The target was the TPR repeat-containing protein of Ferrimonas balearica.

Target sequence: MMRTPFFFLALITLMPPYGSVAEARVPEYVLNPQQVYLVPLGYEDLTDLRRHANLGQLPRCCSAGSLEPMAQQLRARLAQHGNDPRTLALLGQVELEQRLTNQASQRFEQALALDGQQIEALIGLAQLALAQGRKGDYQRYHFLIERHPGLEWPHLAYLAKAQLRLGHTSDAQRLVQQAERKWQRAASPQPK

Starting minibinder sequence: DEKIEKEFIVFILERLIYLYENYDEDDLEDLQEDLYDRWKDVLKDLFGDDITDDEVDEFFAKIFSLSEDEAKELAEEIKAQI

Predicted structure:
Amino acid sequence: MMRTPFFFLALITLMPPYGSVAEARVPEYVLNPQQVYLVPLGYEDLTDLRRHANLGQLPRCCSAGSLEPMAQQLRARLAQHGNDPRTLALLGQVELEQRLTNQASQRFEQALALDGQQIEALIGLAQLALAQGRKGDYQRYHFLIERHPGLEWPHLAYLAKAQLRLGHTSDAQRLVQQAERKWQRAASPQPK
Amino acid sequence: DEKIEKEFIVFILERLIYLYENYDEDDLEDLQEDLYDRWKDVLKDLFGDDITDDEVDEFFAKIFSLSEDEAKELAEEIKAQI
């Protein structure tokens, strides 16, 4: 007989009687000035995302003219250095923006075969689910992304954009604020 | 998987805390209903055959009955177990 999980019962007992500048650091996956655009380029992009989130509006993507040079750089990196799961996932994300859906899906699968929790691949799968109208699958990927121990401000910026696409303005605002806080911590010198 | 279940509970509590911090009481009912509608099926999927639809509803009802301070305390307590 399957019963209510012990953890759920423990949750009930835990409820009270029931009971959170120097120079901004650029994240690693912003590979060059033409950067993989699935993440903000810097503080100015977070400010624009904050403005769009306050208006419930989807920000514009980068131009199609920049996508093929990014894809070529990522393909060259794979050819020169071998199949790195993060590079595969980033290439899949660029290919998805180019509307090369089958290629993108293959990149995400390759990346996850090499690293089962690769966060850029999870983001790519979330993007694919949104593009295909699979909201339930998106929500599952969203949770896996937001709980990820490697979560950084560019990943939060993506989630905020996704929430705007879904019409979830409150969550988009929350995620932008969270991204801004993480960006500020990454940009400030901190004693170790 | 007990770790992911705890992480999901904290995830929901953090969303509720955000609503309390940023919205008036007049807005909360609609925002809480939206939170339930978006996340109930993920809860069910994570807990699988171990949880019924009624228990999912009871979970969200209990979560939504928490004050802001109670939600914060519970979230920190569960985080300490992860």
């Amino acid at each position: 007989m399957m019963r209510t999980p012990f953890f759920f019962l423990a949750l009930i007992t835990l409820m009270p009687p029931y009971g959170s500048v120097a120079e901004a650091r650029v994240p690693e996956y912003v590979l060059n000035p033409q950067q993989v655009y699935l993440v903000p380029l810097g503080y100015e992009d977070l400010t624009d995302l904050r403005r769009h989130a306050n208006l419930g509006q989807l920000p514009r993507c980068c131009s199609a003219g920049s996508l093929e040079p990014m894809a070529q750089q990522l393909r060259a990196r794979l050819a020169q250095h071998g199949n790195d799961p993060r590079t595969l996932a980033l290439l899949g994300q660029v290919e998805l923006e180019q509307r090369l859906t089958n290629q993108a899906s293959q990149r995400f699968e390759q990346a996850l075969a090499l690293d089962g929790q690769q966060i850029e691949a999870l983001i790519g799968l979330a993007q694919l689910a949104l593009a295909q109208g699979r909201k339930g699958d998106y929500q599952r990927y969203h949770f896996l992304i937001e709980r990820h121990p490697g979560l950084e401000w560019p990943h939060l910026a993506y989630l905020a954009k996704a929430q705007l696409r879904l019409g979830h303005t409150s969550d988009a605002q929350r995620l932008v604020q969270q991204a801004e806080r993480k960006w500020q911590r990454a940009a400030s010198p901190q004693p170790k | 998987d007990e770790k992911i279940e705890k992480e999901f509970i904290v995830f929901i509590l953090e969303r509720l805390i955000y609503l309390y911090e940023n919205y008036d009481e007049d807005d909360l009912e609609d925002l809480q209903e939206d939170l339930y509608d978006r996340w109930k099926d993920v809860l069910k999927d994570l807990f699988g055959d171990d949880i019924t639809d009624d228990e999912v509803d009871e979970f969200f009802a209990k979560i939504f009955s928490l004050s802001e301070d109670e939600a914060k305390e519970l979230a920190e307590e569960i985080k300490a177990q992860i």

All structures and effects on binding described here were computed predictions, not measurements.

Per the model, D45P with E77Q severely impaired recognition of the target relative to the starting binder, which remained the reference, or best design so far. Binder D45 had only grazed target R140, and binder E77 had no stable contact. The design could not be placed reliably, perhaps because proline disrupted helix 2.

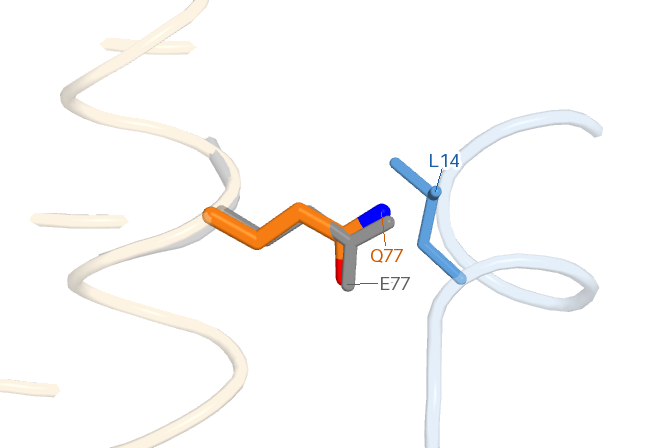
E77Q is overlaid on the earlier pose near target L14, with the old side chain gray, the new one orange and the target residue blue. Dashes in these pictures mark polar contacts in a single prediction; the description keeps to bonds found in a majority of the models.

R38E with D50H left a stronger predicted binder, which became the reference. In helix 2, E38 kept the arginine's hydrogen bonds to target Q163 and H168, although a salt bridge with target D171 gave way to neighboring like charges. Loop position 50 lost its faint contact with the target's N-terminus. The pose shifted, and binder Y18 lost a hydrogen bond to the backbone of target R174. These contacts did not readily explain the gain.

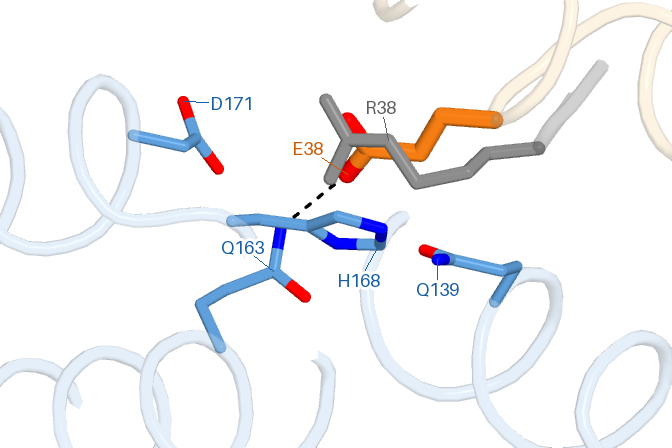
R38E is shown with target Q139, Q163, H168 and D171.

The design carrying R15I and L46V was predicted to underperform the reference by a wide margin. In helix 1, R15 had formed a hydrogen bond to target H142 and salt bridges with E146 and D171, whereas binder L46 only brushed target F143. No dependable pose emerged, plausibly because isoleucine cannot pair with these polar groups.

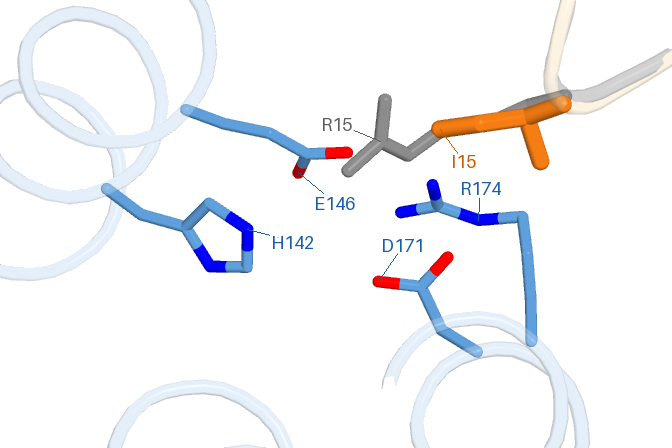
R15I is overlaid on the earlier pose beside target H142, E146, D171 and R174.

The D1S and E5Y design was expected to bind far less tightly than the reference. Neither original residue, at the binder's N-terminus, had steadily touched the target, so the contacts left the loss of a reliable pose unexplained.

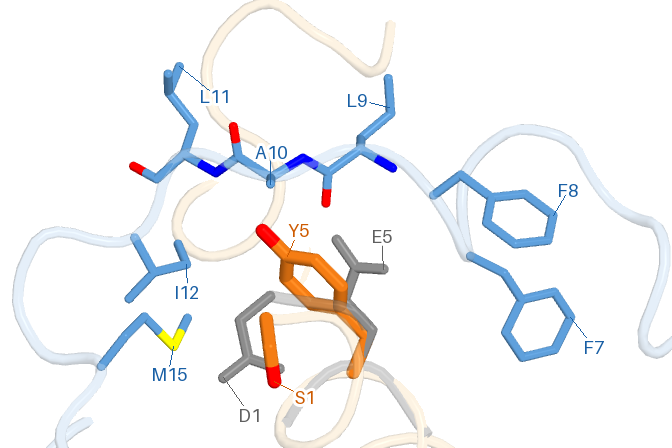
E5Y and D1S are superimposed on the earlier pose near target F7 to I12 and M15.

With F11W and Y23T applied, predicted binding was greatly reduced. In helix 1, F11 had rested against target F143 and E146, while the binder's loop residue Y23 hydrogen-bonded to target S170 and Q173. The new placement was uncertain; tryptophan may have fitted poorly, or threonine may have been too short to reach.

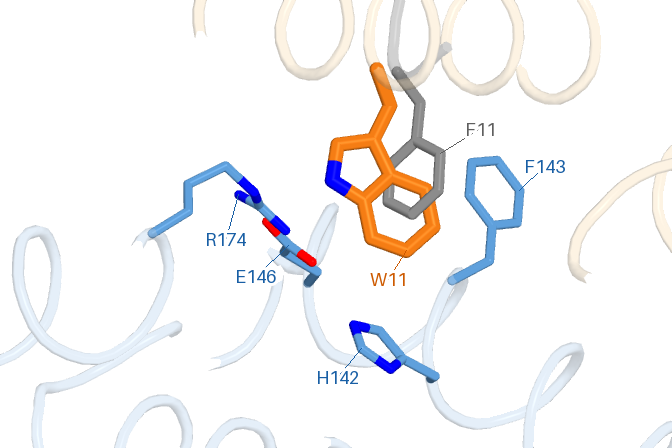
F11W is overlaid on the earlier pose among target H142, F143, E146 and R174.

Introduced together, D34E and I51M improved modelled binding and were carried forward. In helix 2, D34 had lacked a steady partner, but E34 lay against target H168 and hydrogen-bonded to the backbone of S170 and D171 in a shifted pose. Loop position 51 had no stable contact before or after. Glutamate's longer reach was thus the likelier cause, though it was not tested alone.

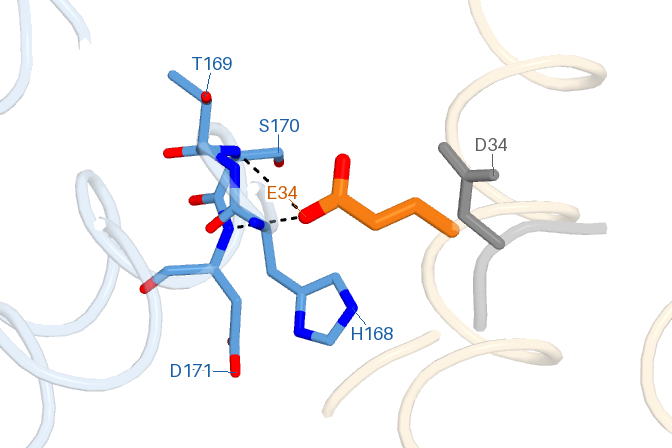
D34E is shown with target H168, T169, S170 and D171.

According to the model, F8V with L31I probably impaired recognition severely. F8 in helix 1 had leaned on target F143, while L31 in helix 2 scarcely met target S170. No clear pose remained, suggesting that the smaller valine could not replace the contact between aromatic rings.

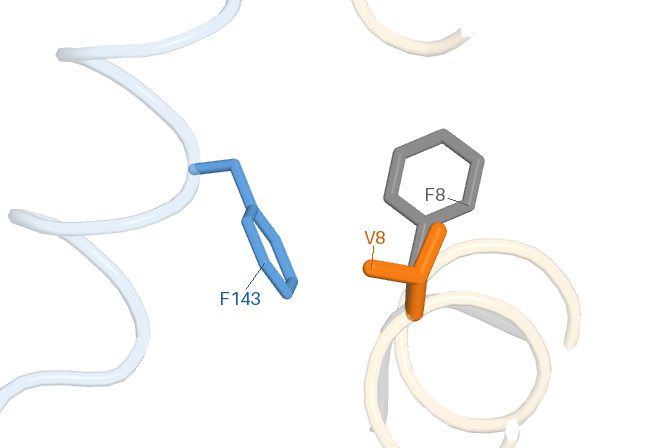
F8V is superimposed on the earlier pose beside target F143.

F11E with E34R left a far weaker predicted binder, without a trustworthy pose. The first change put a charge where a ring had met target F143. The second removed the carboxylate that had bonded to the target backbone at S170 and D171. Either could have been responsible.

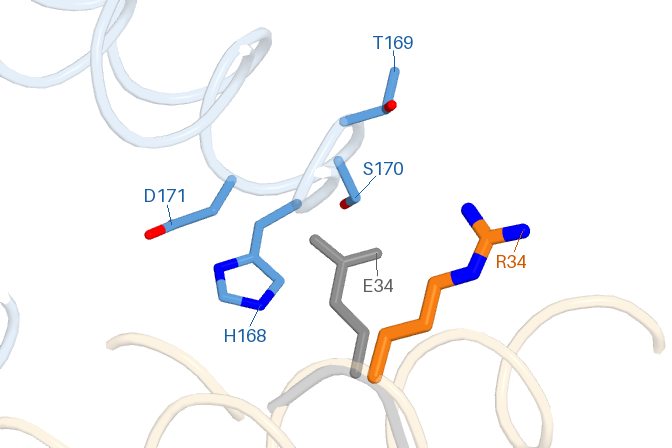
E34R is overlaid on the earlier pose near target H168, T169, S170 and D171.

When R15S and L19H were assessed, the design fell far below the reference in predicted binding. Binder R15 had formed a salt bridge with target E146 and lain along R174, while its helix 1 neighbor L19 just grazed target S170. Serine offers neither arginine's charge nor its reach, which may explain why the pose became uncertain.

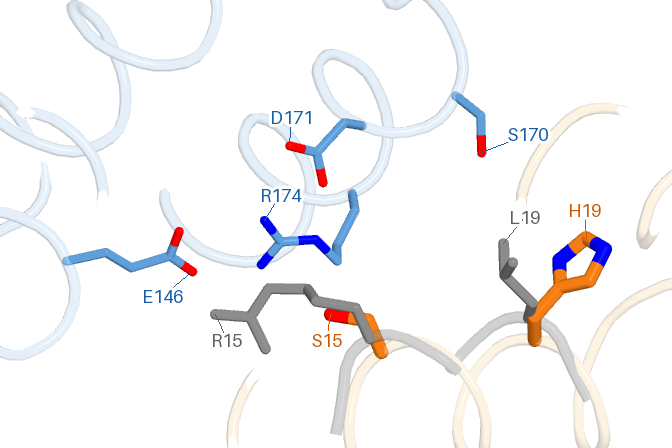
R15S and L19H are placed on the earlier pose with target E146, S170, D171 and R174.

The F11H and E34D design was computed to bind much less tightly than the reference and could not be positioned with confidence. Histidine offered a smaller, more polar ring to target F143, and aspartate restored the short side chain that had not steadily reached target H168. Both may have contributed.

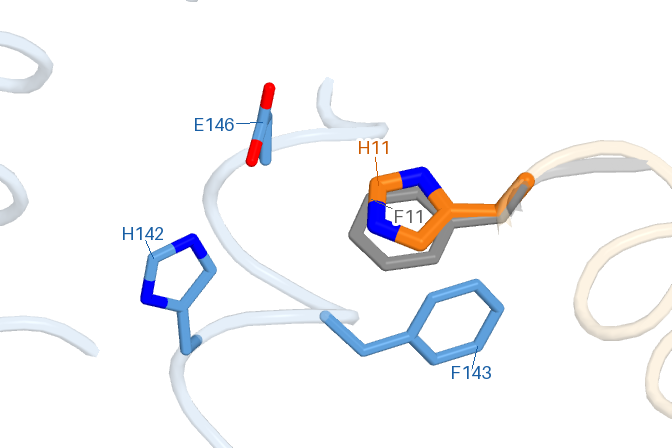
F11H is overlaid on the earlier pose beside target H142, F143 and E146.

With R15G and V42E applied, expected binding dropped sharply and no reliable pose was found. Glycine removed the side chain that paired with target E146 and may have loosened helix 1. In helix 2, glutamate placed a charge where V42 had nestled against target Q139 and R140.

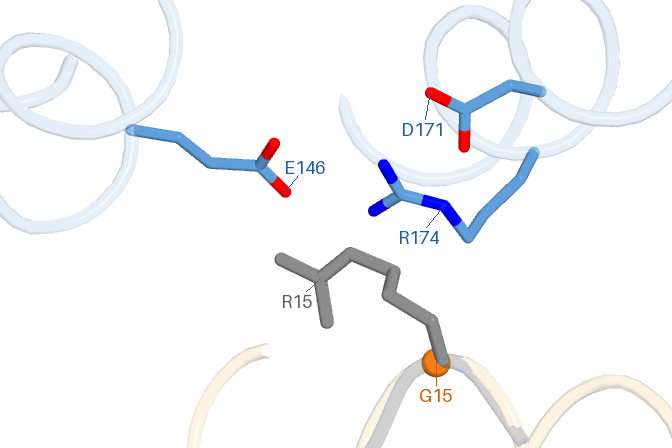
R15G is superimposed on the earlier pose near target E146, D171 and R174.

Introduced into helix 1, E7R and F8Y were a large setback for predicted binding. Binder E7 had formed a salt bridge with target R147, and binder F8 had met target F143. In a different pose, the new arginine paired with target E109 and touched L112, L125 and Y141, while the tyrosine lay against target R140 and L144 and bonded to the R140 backbone. Repulsion from target R147 may have disfavored the original arrangement.

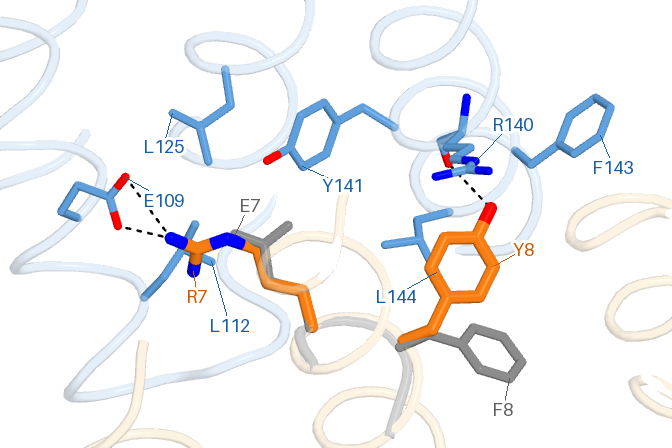
E7R and F8Y are shown with the old binder laid onto the new pose, among target E109, L112, L125, R140, Y141, F143 and L144.

Per the model, D41E with V42Y greatly impaired recognition, leaving the placement unresolved. In helix 2, D41 had no steady partner, while V42 sat against target Q139 and R140. Tyrosine may have been too bulky in this setting, but the two changes were not separated.

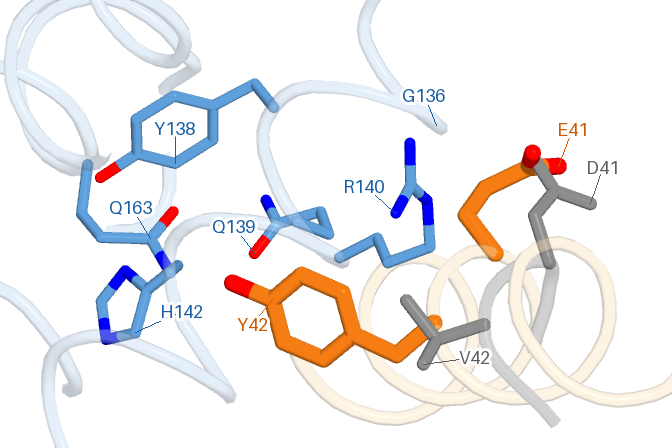
V42Y and D41E are overlaid on the earlier pose near target G136, Y138, Q139, R140, H142 and Q163.

Y18W with W39Y produced a far stronger predicted binder, which became the reference. In helix 1, W18 retained the contact with target R174 and the hydrogen bond to Q177, and its broader ring also covered target S170 and Q173. In helix 2, Y39 gave up contact with target H142 and F143 but gained a hydrogen bond to Q139. Binder R15 lost its salt bridge with target E146 and settled against D171. Both the wider packing and the new hydrogen bond plausibly helped.

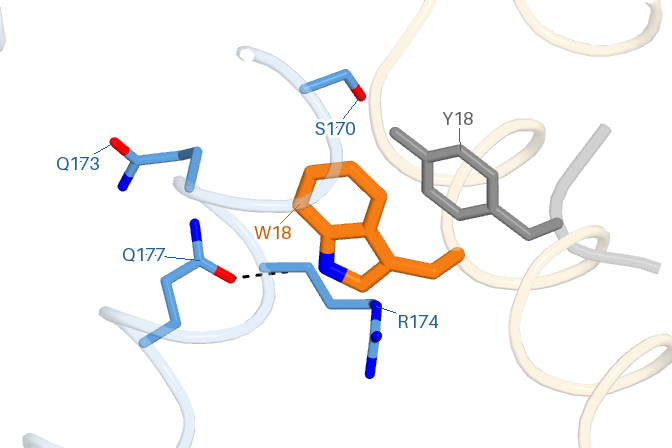
Y18W is shown with target S170, Q173, R174 and Q177.

The design combining D24E and Y39W underperformed the reference in the prediction. Loop position 24 had no stable contact in either form. Binder W39 regained target H142 and F143 but lost the hydrogen bond to Q139, and binder Y23 lost its bond to target S170. This suggested that tyrosine's polar contact was worth more than the extra packing.

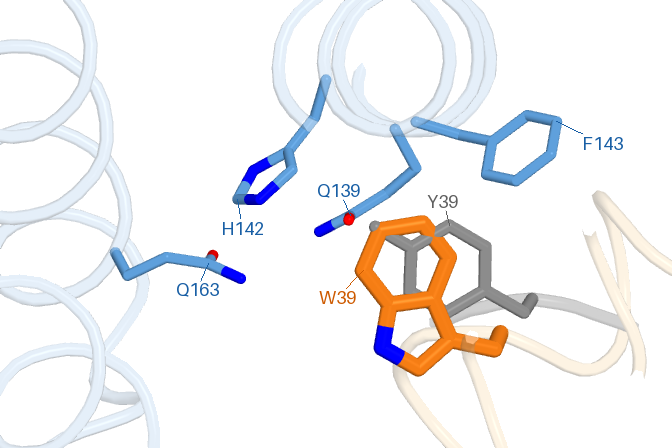
Y39W is shown with target Q139, H142, F143 and Q163.

The W18Y and V42Y design was predicted to bind less tightly than the reference. Binder Y18 kept target R174 but lost S170, Q173 and Q177. Binder Y42 was accommodated this time, lying against target R140 and F143 in a shifted pose. The lost contacts argued for tryptophan at position 18, although V42Y may have shared the cost.

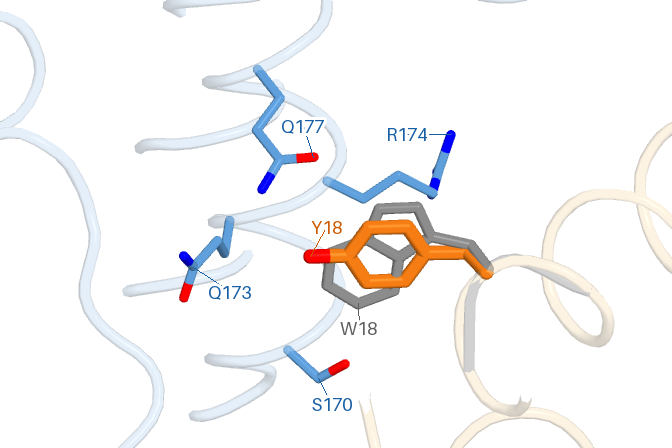
W18Y is shown with the old binder laid onto the new pose, beside target S170, Q173, R174 and Q177.

With R15W and L19Y applied, modelled binding was greatly reduced and the pose became unreliable. Binder R15 had formed a salt bridge with target D171, which tryptophan cannot supply, while binder L19 had hardly touched target S170. Two large rings on adjacent helical turns may also have crowded the site.

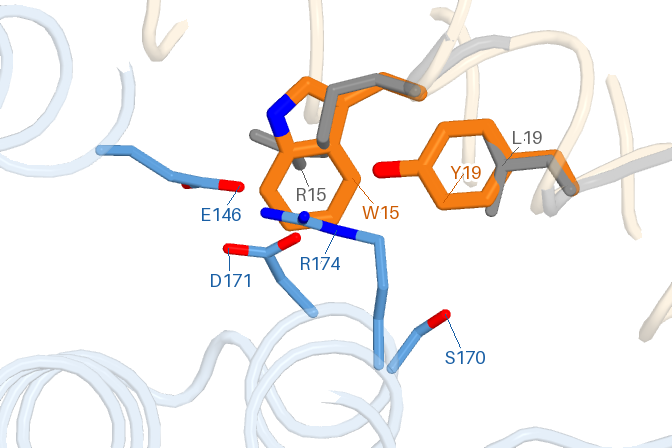
R15W and L19Y are overlaid on the earlier pose near target E146, S170, D171 and R174.

Introduced together, F11V and E38K were a major setback for computed binding and gave no dependable pose. Valine removed the ring that met target F143 and E146, while lysine replaced the glutamate bonded to target Q163 and H168. Since positively charged arginine had earlier supported a pose at binder position 38, loss of the ring was perhaps the greater problem.

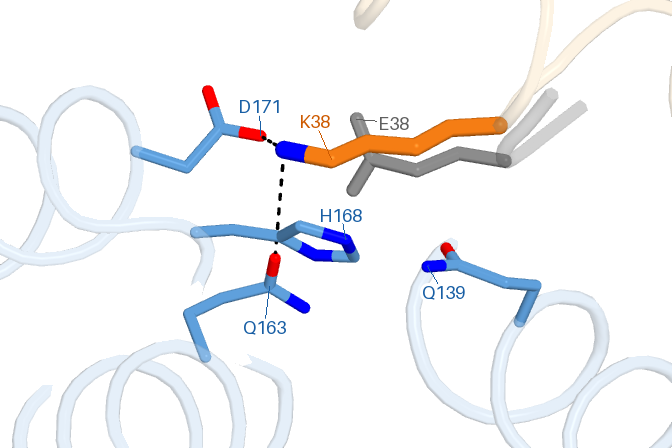
E38K is shown with target Q139, Q163, H168 and D171.

The best design overall carried Y18W, D34E, R38E, W39Y, D50H and I51M. It was predicted to bind far better than the starting binder, and its interface was modelled with confidence.

Final sequence: DEKIEKEFIVFILERLIWLYENYDEDDLEDLQEELYDEYKDVLKDLFGDHMTDDEVDEFFAKIFSLSEDEAKELAEEIKAQI

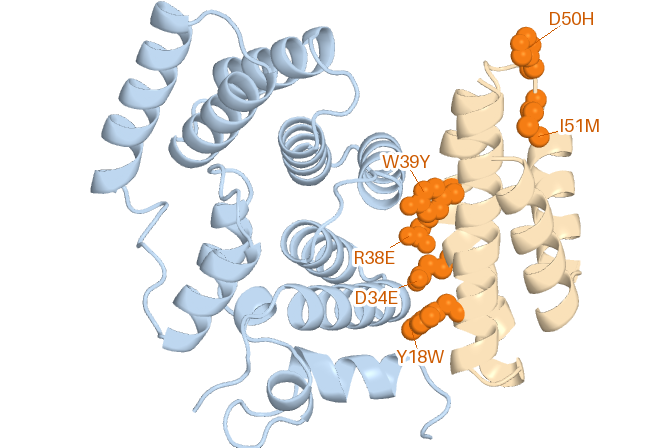
The final complex is shown with the target pale blue, the binder pale orange and the side chains that differ from the start as orange spheres.

The predictions favored an interface carried by the binder's first two helices. On helix 1, they favored nonpolar I4, F8 and F11 around target F143, acidic E7 opposite target R147, a long, positive R15 within reach of target D171 or E146, and the broad ring of W18 across target S170, Q173 and R174. In the following loop, Y23 supplied a hydrogen bond to target S170. On helix 2, they favored glutamates at positions 34 and 38 beside target H168, a tyrosine at 39 bonded to target Q139, and a compact valine at 42 against target Q139 and R140.

The predictions argued against replacing binder F8, F11 or R15, even with another aromatic residue at the first two. They also disfavored reversing the charge of E7, shortening or reversing E34, placing bulk or charge at position 42, and putting proline in helix 2. Because every design combined two changes, these preferences for individual positions remained inferences.